The target is a bacterial peptidyl-prolyl cis-trans isomerase.

Target sequence: MSRQKLPSGLKIKDTQVGTGAVAERGKLVTIHYRCWQNKGESCGNSHETGQPYSFILGRRQAIAGLEYGVEGMKIGGIRQIVVSPHLAYGKNKVAGLPANAALRFEIELLNIQSPDPHQIPTTK

Starting nanobody, numbered sequentially along the chain: QVQLQESGGGLVQAGGSLTLSCAVSGLTFSNYDFGWFRQAPGKEREFVAAINSSGDSTYYTDSVKGRFTISRDNAKNTVFLQMNSLKPEDTAVYYCAAIKSFPFLNYPSPDAYDYWGQGTQVTVSS

Modelled complex:
């Protein structure tokens, strides 16, 4: 089992450890997720829509809590995370979430691919 | 070929207003979220505002909150930035950027955005 340094405000629990490739920075990861706020209100469920979603890990494309939370998962793994507001949207109201929302996720890592070169921006 | 083309920049006195437009082609507009960024000489590109695909969620950096309004017109494939009460500190090249919509996007990160316009200069005189 690989050990990674976790940022303050992120809690992780693997409920199923995968057997496939490891999610590394620079890879395109594809996940299913379920999201809740602290009081149990849903903030999304990709299983209901049937649409998993993909992002390039380490590109800062998703909120920091998801980036750190997916890193180190293996394909087929299921991980629960608790994300403090500073690893999500902080004091900002975004996507129907109140300010200072802490988020809980259940994440299933479905796939890992090398990204298409045009998906890696060189903006600075 | 995806194109984002900003317009509406110019020279304006402090306290004035400008409306920036970003005309978008070569992508399915309704599948994208958009952001405005700005860059002053010698500084890093900084986040200004973002809007989701449906237009019902917006995000602003603190220094523009209450003065700037981002909007979009899905029928015209155009993103807008209404800038009111302009200050000399708002002087910068303003960029429109696009990212394919999905949950939990990190709107302030310029590295998250796939497509960028060429920029339009806004100069606010004192």
């Amino acid at each position: 089992m690989s050990r990674q340094k976790l940022p303050s405000g992120l809690k992780i629990k693997d409920t199923q450890v995968g057997t496939g490739a490891v999610a590394e920075r620079g890879k395109l990861v594809t996940i299913h997720y379920r999201c809740w706020q602290n009081k149990g209100e849903s903030c999304g469920n990709s299983h209901e829509t049937g649409q998993p979603y993909s992002f390039i890990l380490g590109r800062r494309q998703a909120i920091a809590g998801l980036e750190y939370g997916v890193e180190g998962m293996k394909i087929g793994g299921i991980r629960q995370i608790v994300v403090s507001p500073h690893l999500a949207y902080g004091k900002n109201k975004v996507a129907g979430l109140p300010a200072n929302a802490a988020l809980r996720f259940e994440i299933e890592l479905l796939n890992i691919q090398s990204p298409d070169p045009h998906q890696i921006p060189t903006t600075k | 070929q995806v194109q984002l083309q900003e317009s509406g920049g110019g020279l304006v006195q402090a306290g004035g207003s400008l409306t920036l437009s970003c005309a978008v082609s070569g992508l399915t507009f309704s599948n994208y979220d958009f952001g405005w960024f700005r860059q002053a000489p010698g500084k890093e590109r900084e986040f200004v505002a973002a809007i989701n695909s449906s237009g019902d969620s917006t995000y602003y950096t603190d220094s523009v909150k209450g003065r700037f309004t981002i909007s979009r017109d899905n029928a015209k494939n155009t993103v807008f930035l209404q800038m009111n009460s302009l200050k000399p500190e708002d002087t910068a090249v303003y960029y429109c950027a696009a990212i394919k919509s999905f949950p939990f996007l990190n709107y302030p990160s310029p590295d998250a955005y796939d497509y960028w316009g060429q920029g339009t200069q806004v100069t606010v005189s004192s």

Every structure and binding outcome here is computed rather than measured.

## Candidate 1: S57→R and Y107→H

The takeaway for S57→R in CDR2 with Y107→H in CDR3 is that predicted binding deteriorates sharply. Arginine retains the serine's hydrogen bond to the backbone of target A95 and also rests against that residue. The smaller, more polar histidine loses the tyrosine's packing against target Y89 and V94. That loss may matter, but the two edits cannot be judged separately. The starting design remains the template, the running best on which edits are made.

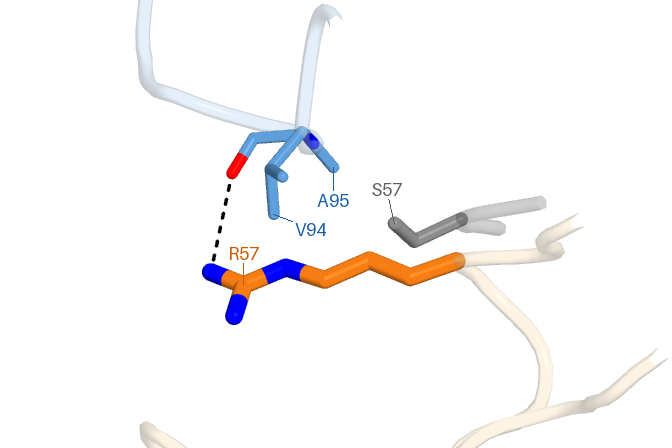
S57→R near target V94 and A95, with the old side chain gray, the new one orange and target residues blue. Only one of the repeated predictions is pictured each time, with dashes for its possible hydrogen bonds; a bond that most other predictions lack is treated as absent in the text.

## Candidate 2: A112→L

The sequence containing A112→L in CDR3 is predicted to bind about as tightly as the template. Alanine only grazes target R59, R60 and Q61, whereas leucine settles against Q61. Elsewhere, binder F104 loses contact with target L103, and binder Y107 with target V94. The gains and losses may cancel, and the edit is not kept.

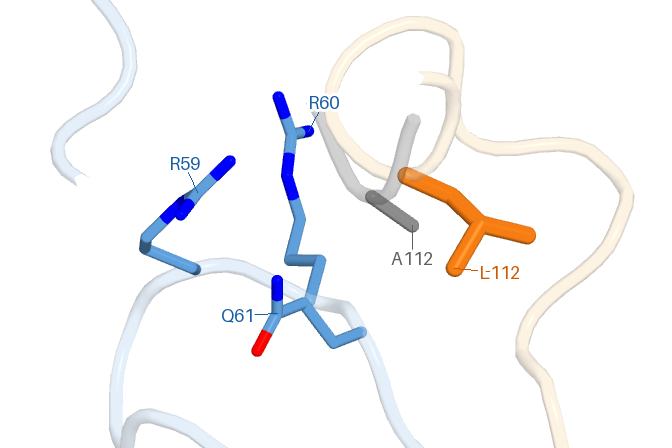
A112→L beside target R59, R60 and Q61.

## Candidate 3: Y113→N

On a first reading, Y113→N in CDR3 seems to hurt predicted binding. Both side chains lie at the fringe of the interface near target R59, but the salt bridge from binder D114 to R59 disappears. The tyrosine may help shape the loop, an indirect role that a small amide could not fill. The template stands.

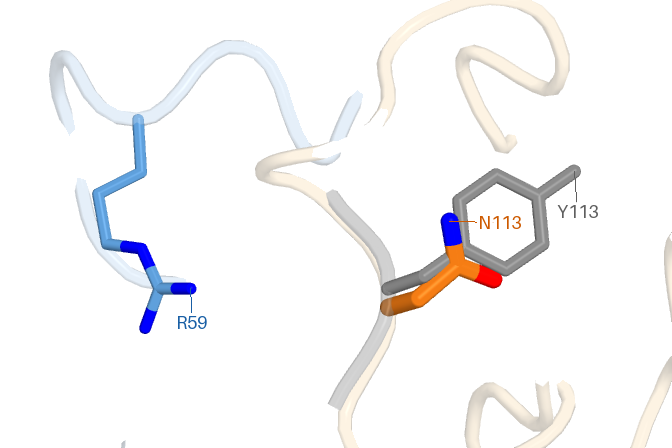
Y113→N near target R59.

## Candidate 4: N106→W

The model indicates that N106→W in CDR3 leaves interface strength about the same. Tryptophan gives up the asparagine's hydrogen bond to the backbone of target R60 and its contact with A62, lying against I63 and Y89 instead. The main-chain hydrogen bond with target Q61 survives. New nonpolar contact plausibly offsets the lost polar one, and N106 stays.

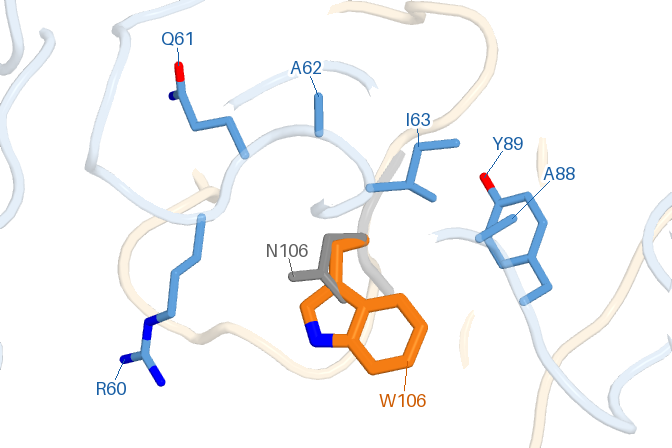
N106→W among target R60, Q61, A62, I63 and Y89.

## Candidate 5: L105→F

For L105→F in CDR3, the upshot is that predicted binding holds steady. Either residue hydrogen-bonds to target Y89 through its own backbone, and the aromatic ring adds no lasting contact. The template is unchanged.

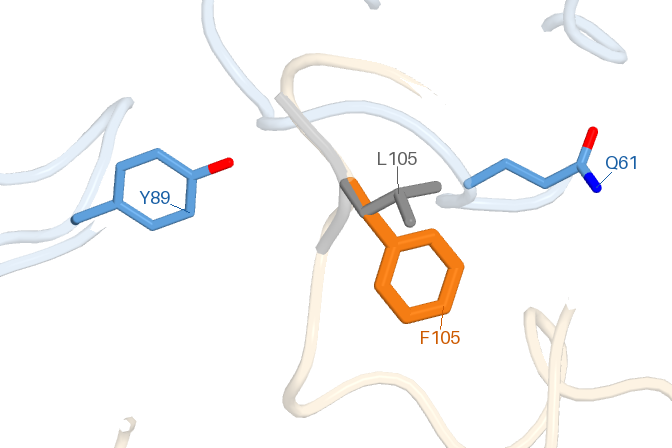
L105→F near target Q61 and Y89.

## Candidate 6: Y59→L and N106→L

With Y59→L in CDR2 and N106→L in CDR3, the nanobody is expected to bind far more loosely. In the template, Y59 hydrogen-bonds to target N92 and leans against N92 and V94, while N106 engages the target's R60–A62 stretch. Leucine side chains cannot form hydrogen bonds. The candidate cannot be placed reliably on the target, however, so its contacts are unknown and neither edit can be singled out. Both are dropped.

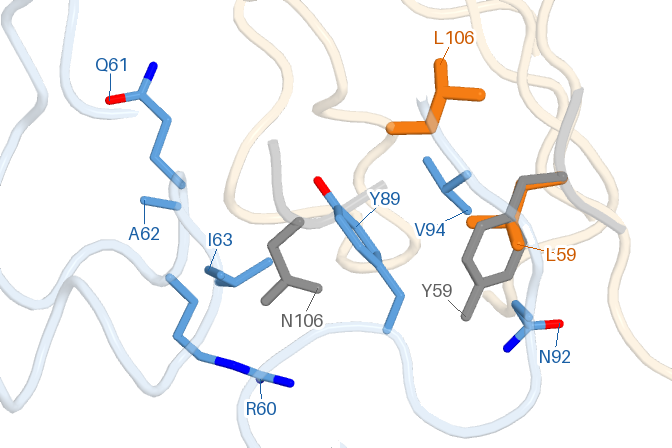
Y59→L and N106→L laid onto the template's pose, near target R60, Q61, A62, N92 and V94.

## Candidate 7: S57→K

At a glance, S57→K appears to harm predicted binding. Lysine touches target A95 but lacks the serine's hydrogen bond to its backbone, and binder N106 loses contact with target A62. A long, flexible side chain may suit this spot less well than a compact hydroxyl. S57 is retained.

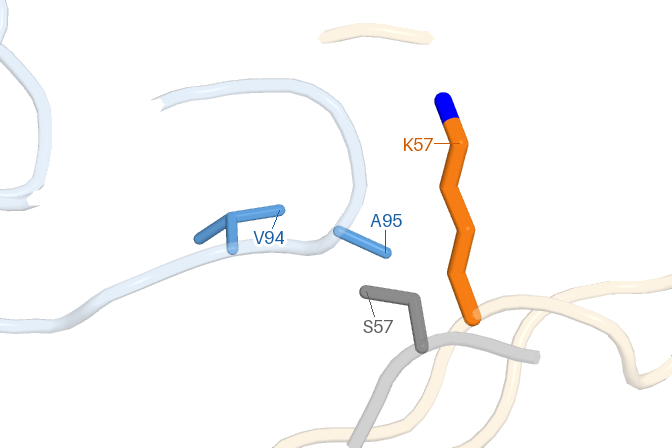
S57→K beside target V94 and A95.

## Candidate 8: Y113→F

According to the model, Y113→F weakens the interface. Removing the hydroxyl ends the slight contact with target R59, while binder F102 and P103 lose their packing against target F55 and Y53, respectively. Since asparagine also fares worse, the whole tyrosine side chain may be needed to hold CDR3 in shape. The edit is discarded.

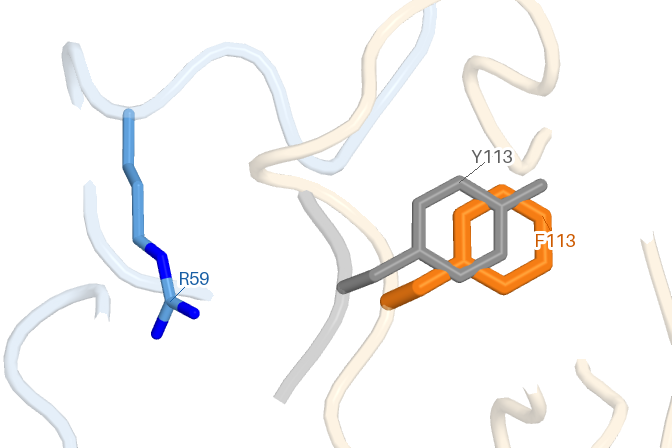
Y113→F near target R59.

## Candidate 9: S57→L

The conclusion for S57→L is that predicted binding declines. Leucine covers target V94 and A95, but the hydrogen bond to A95 is gone and binder Y59 no longer rests against V94. Together with the arginine and lysine candidates, this suggests that added bulk at position 57 brings no benefit. The template keeps its serine.

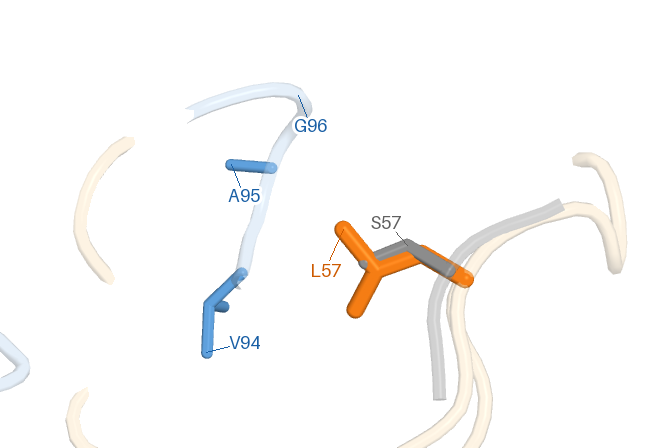
S57→L beside target V94, A95 and G96.

## Candidate 10: L105→I

The sequence carrying L105→I is predicted to bind more tightly. Its backbone hydrogen bond to target Y89 is the same as before, so the contacts do not explain the gain. Isoleucine branches closer to the main chain than leucine or phenylalanine and might steady the loop. This candidate becomes the template.

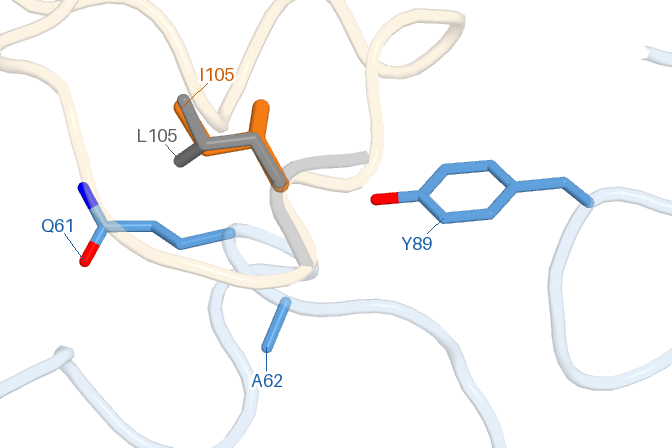
L105→I near target Q61, A62 and Y89.

## Candidate 11: S57→G and N106→P

On first inspection, S57→G with N106→P seems to hurt predicted binding severely. Glycine loses the hydrogen bond to target A95. Proline sits against target Q61 and A62, but the hydrogen bonds to R60 and Q61 vanish, consistent with its lack of both a side-chain amide and a backbone NH. Binder D111 also loses its bond to target R59. Each edit removes polar anchoring, and their shares of the decline are unresolved. Neither is kept.

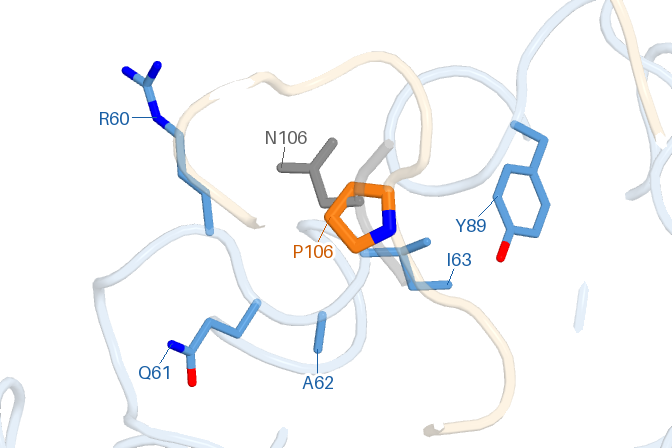
N106→P among target R60, Q61, A62, I63 and Y89.

## Candidate 12: F102→L and F104→Y

The model suggests that F102→L and F104→Y, both in CDR3, together weaken the interface. The template's F102 spans target Y53, F55, Q61 and A62, whereas leucine reaches only Y53. F104 fills a largely hydrophobic pocket formed by target Y33, C35, I63, L66, L103 and F105. Tyrosine occupies it too, gaining a hydrogen bond to the backbone of target C43 but losing L103. Either the reduced coverage or the hydroxyl in the pocket could be responsible. Both phenylalanines stay.

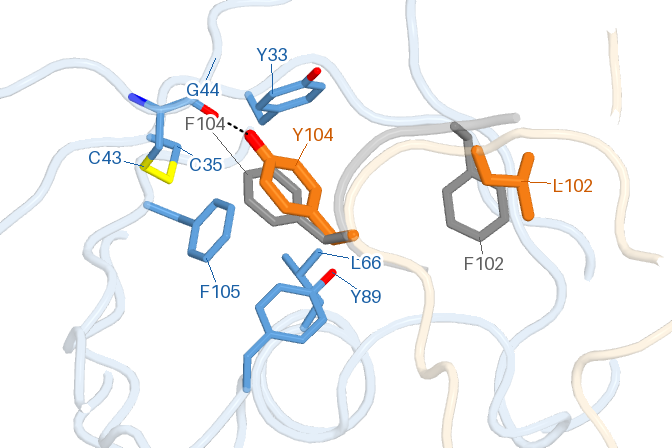
F102→L and F104→Y, with target Y33, C35, C43, L66 and F105.

## Candidate 13: D111→Y

The net result for D111→Y in CDR3 is that predicted binding is essentially unchanged. The hydrogen bond from this residue's backbone to target R59 is lost, and tyrosine merely brushes target R59 and Q61. That bond therefore appears dispensable here. The edit is not carried forward.

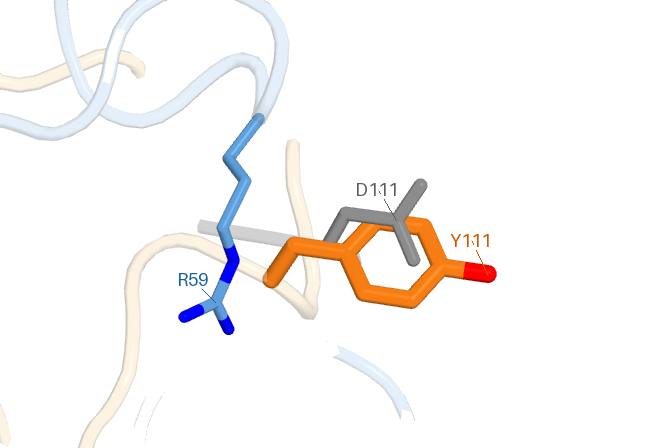
D111→Y near target R59.

## Candidate 14: F104→W and S109→R

A nanobody bearing F104→W and S109→R, both in CDR3, is expected to bind more loosely. Tryptophan keeps the pocket contacts and extends to target C43, Y89 and L97. Arginine replaces a peripheral serine and presses against target R60, bringing positive charges together. Repulsion is a plausible cause, although crowding by the larger ring cannot be excluded. The template stands.

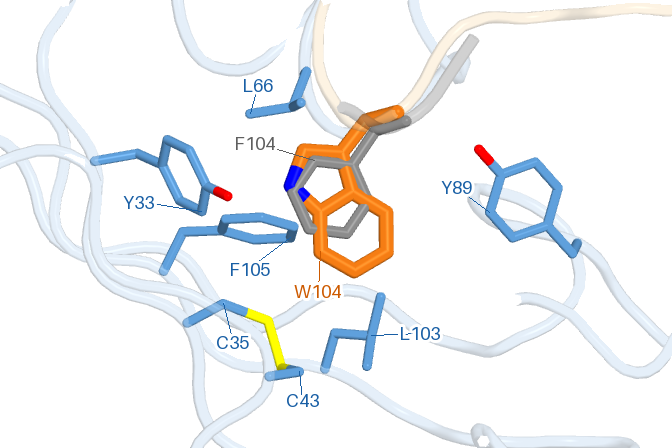
F104→W among target Y33, C35, C43, L66, Y89, L103 and F105.

## Candidate 15: D114→E

On a brief look, D114→E in CDR3 seems neutral for predicted binding. The longer glutamate loses the salt bridge with target R59 and finds no persistent partner. Meanwhile, binder N106 and S109 gain contacts with target R60, which may compensate. D114 is retained.

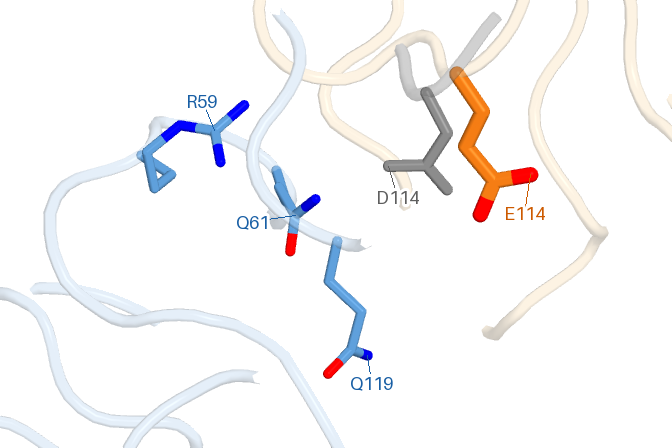
D114→E near target R59, Q61 and Q119.

## Candidate 16: Y59→L

The model finds that Y59→L strengthens the interface. Leucine gives up the hydrogen bond to target N92 while still nestling against N92 and V94, so a compact nonpolar side chain appears sufficient. In hindsight, the decline in candidate 6 probably arises from N106→L or the combination, although that candidate also lacks I105. The edit joins I105 in the new template.

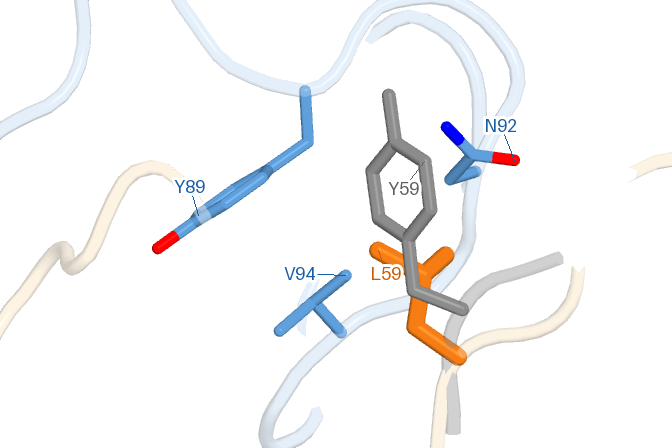
Y59→L beside target Y89, N92 and V94.

## Candidate 17: P108→E and A112→G

The takeaway for P108→E with A112→G, both in CDR3, is that predicted binding improves. Proline has no lasting target contact, and glutamate only skims target N92. Glycine loses the alanine's packing against target Q61 but keeps the backbone hydrogen bond to it. These contacts do not account for the gain. Greater backbone freedom or added negative charge near a basic surface might contribute, but neither edit is tested alone. Both are kept.

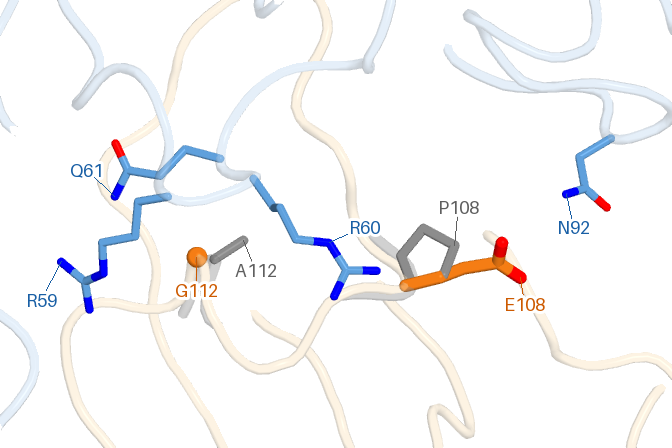
P108→E and A112→G, with target R59, R60, Q61 and N92.

## The resulting design

Candidate 17 is the best design overall, combining Y59→L, L105→I, P108→E and A112→G. It is predicted to bind far better than the starting nanobody, and its interface is modelled with confidence.

Final sequence: QVQLQESGGGLVQAGGSLTLSCAVSGLTFSNYDFGWFRQAPGKEREFVAAINSSGDSTLYTDSVKGRFTISRDNAKNTVFLQMNSLKPEDTAVYYCAAIKSFPFINYESPDGYDYWGQGTQVTVSS

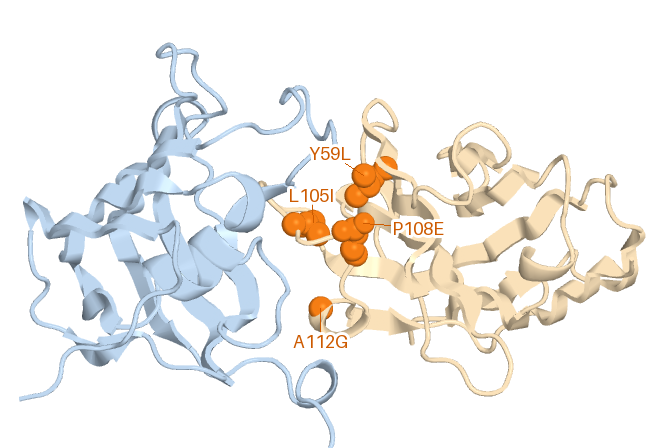
The final complex, with the target pale blue, the binder pale orange and side chains that differ from the start as orange spheres.

## What the predictions favor

The predictions favor an interface carried mainly by CDR3. Binder F104 fills the hydrophobic pocket and forms a main-chain hydrogen bond with target I63, while binder F102 and P103 cover the aromatic patch around target Y53. Phenylalanine is the best-supported choice at 102 and 104, although alternatives appear only in paired edits. Position 105 favors isoleucine. Position 106 suits asparagine, which bonds to the backbone of target R60 and Q61, and it tolerates tryptophan.

Along the target's N92–A95 loop, the preferred binder residues are a small hydrogen-bonding serine at 57, a nonpolar leucine at 59 and tyrosine at 107. Binder D62, D111 and D114 form salt bridges with target K91, R60 and R59, respectively, though 111 and 114 each tolerate the substitution tried on an earlier template. Binder E108 and G112 are favored as a pair, and Y113 is best left intact.

The predictions argue against bulky side chains at binder position 57 and against asparagine or phenylalanine at 113. On the weaker evidence of paired edits, they also discourage proline or leucine at 106, histidine at 107 and positive charge beside target R60.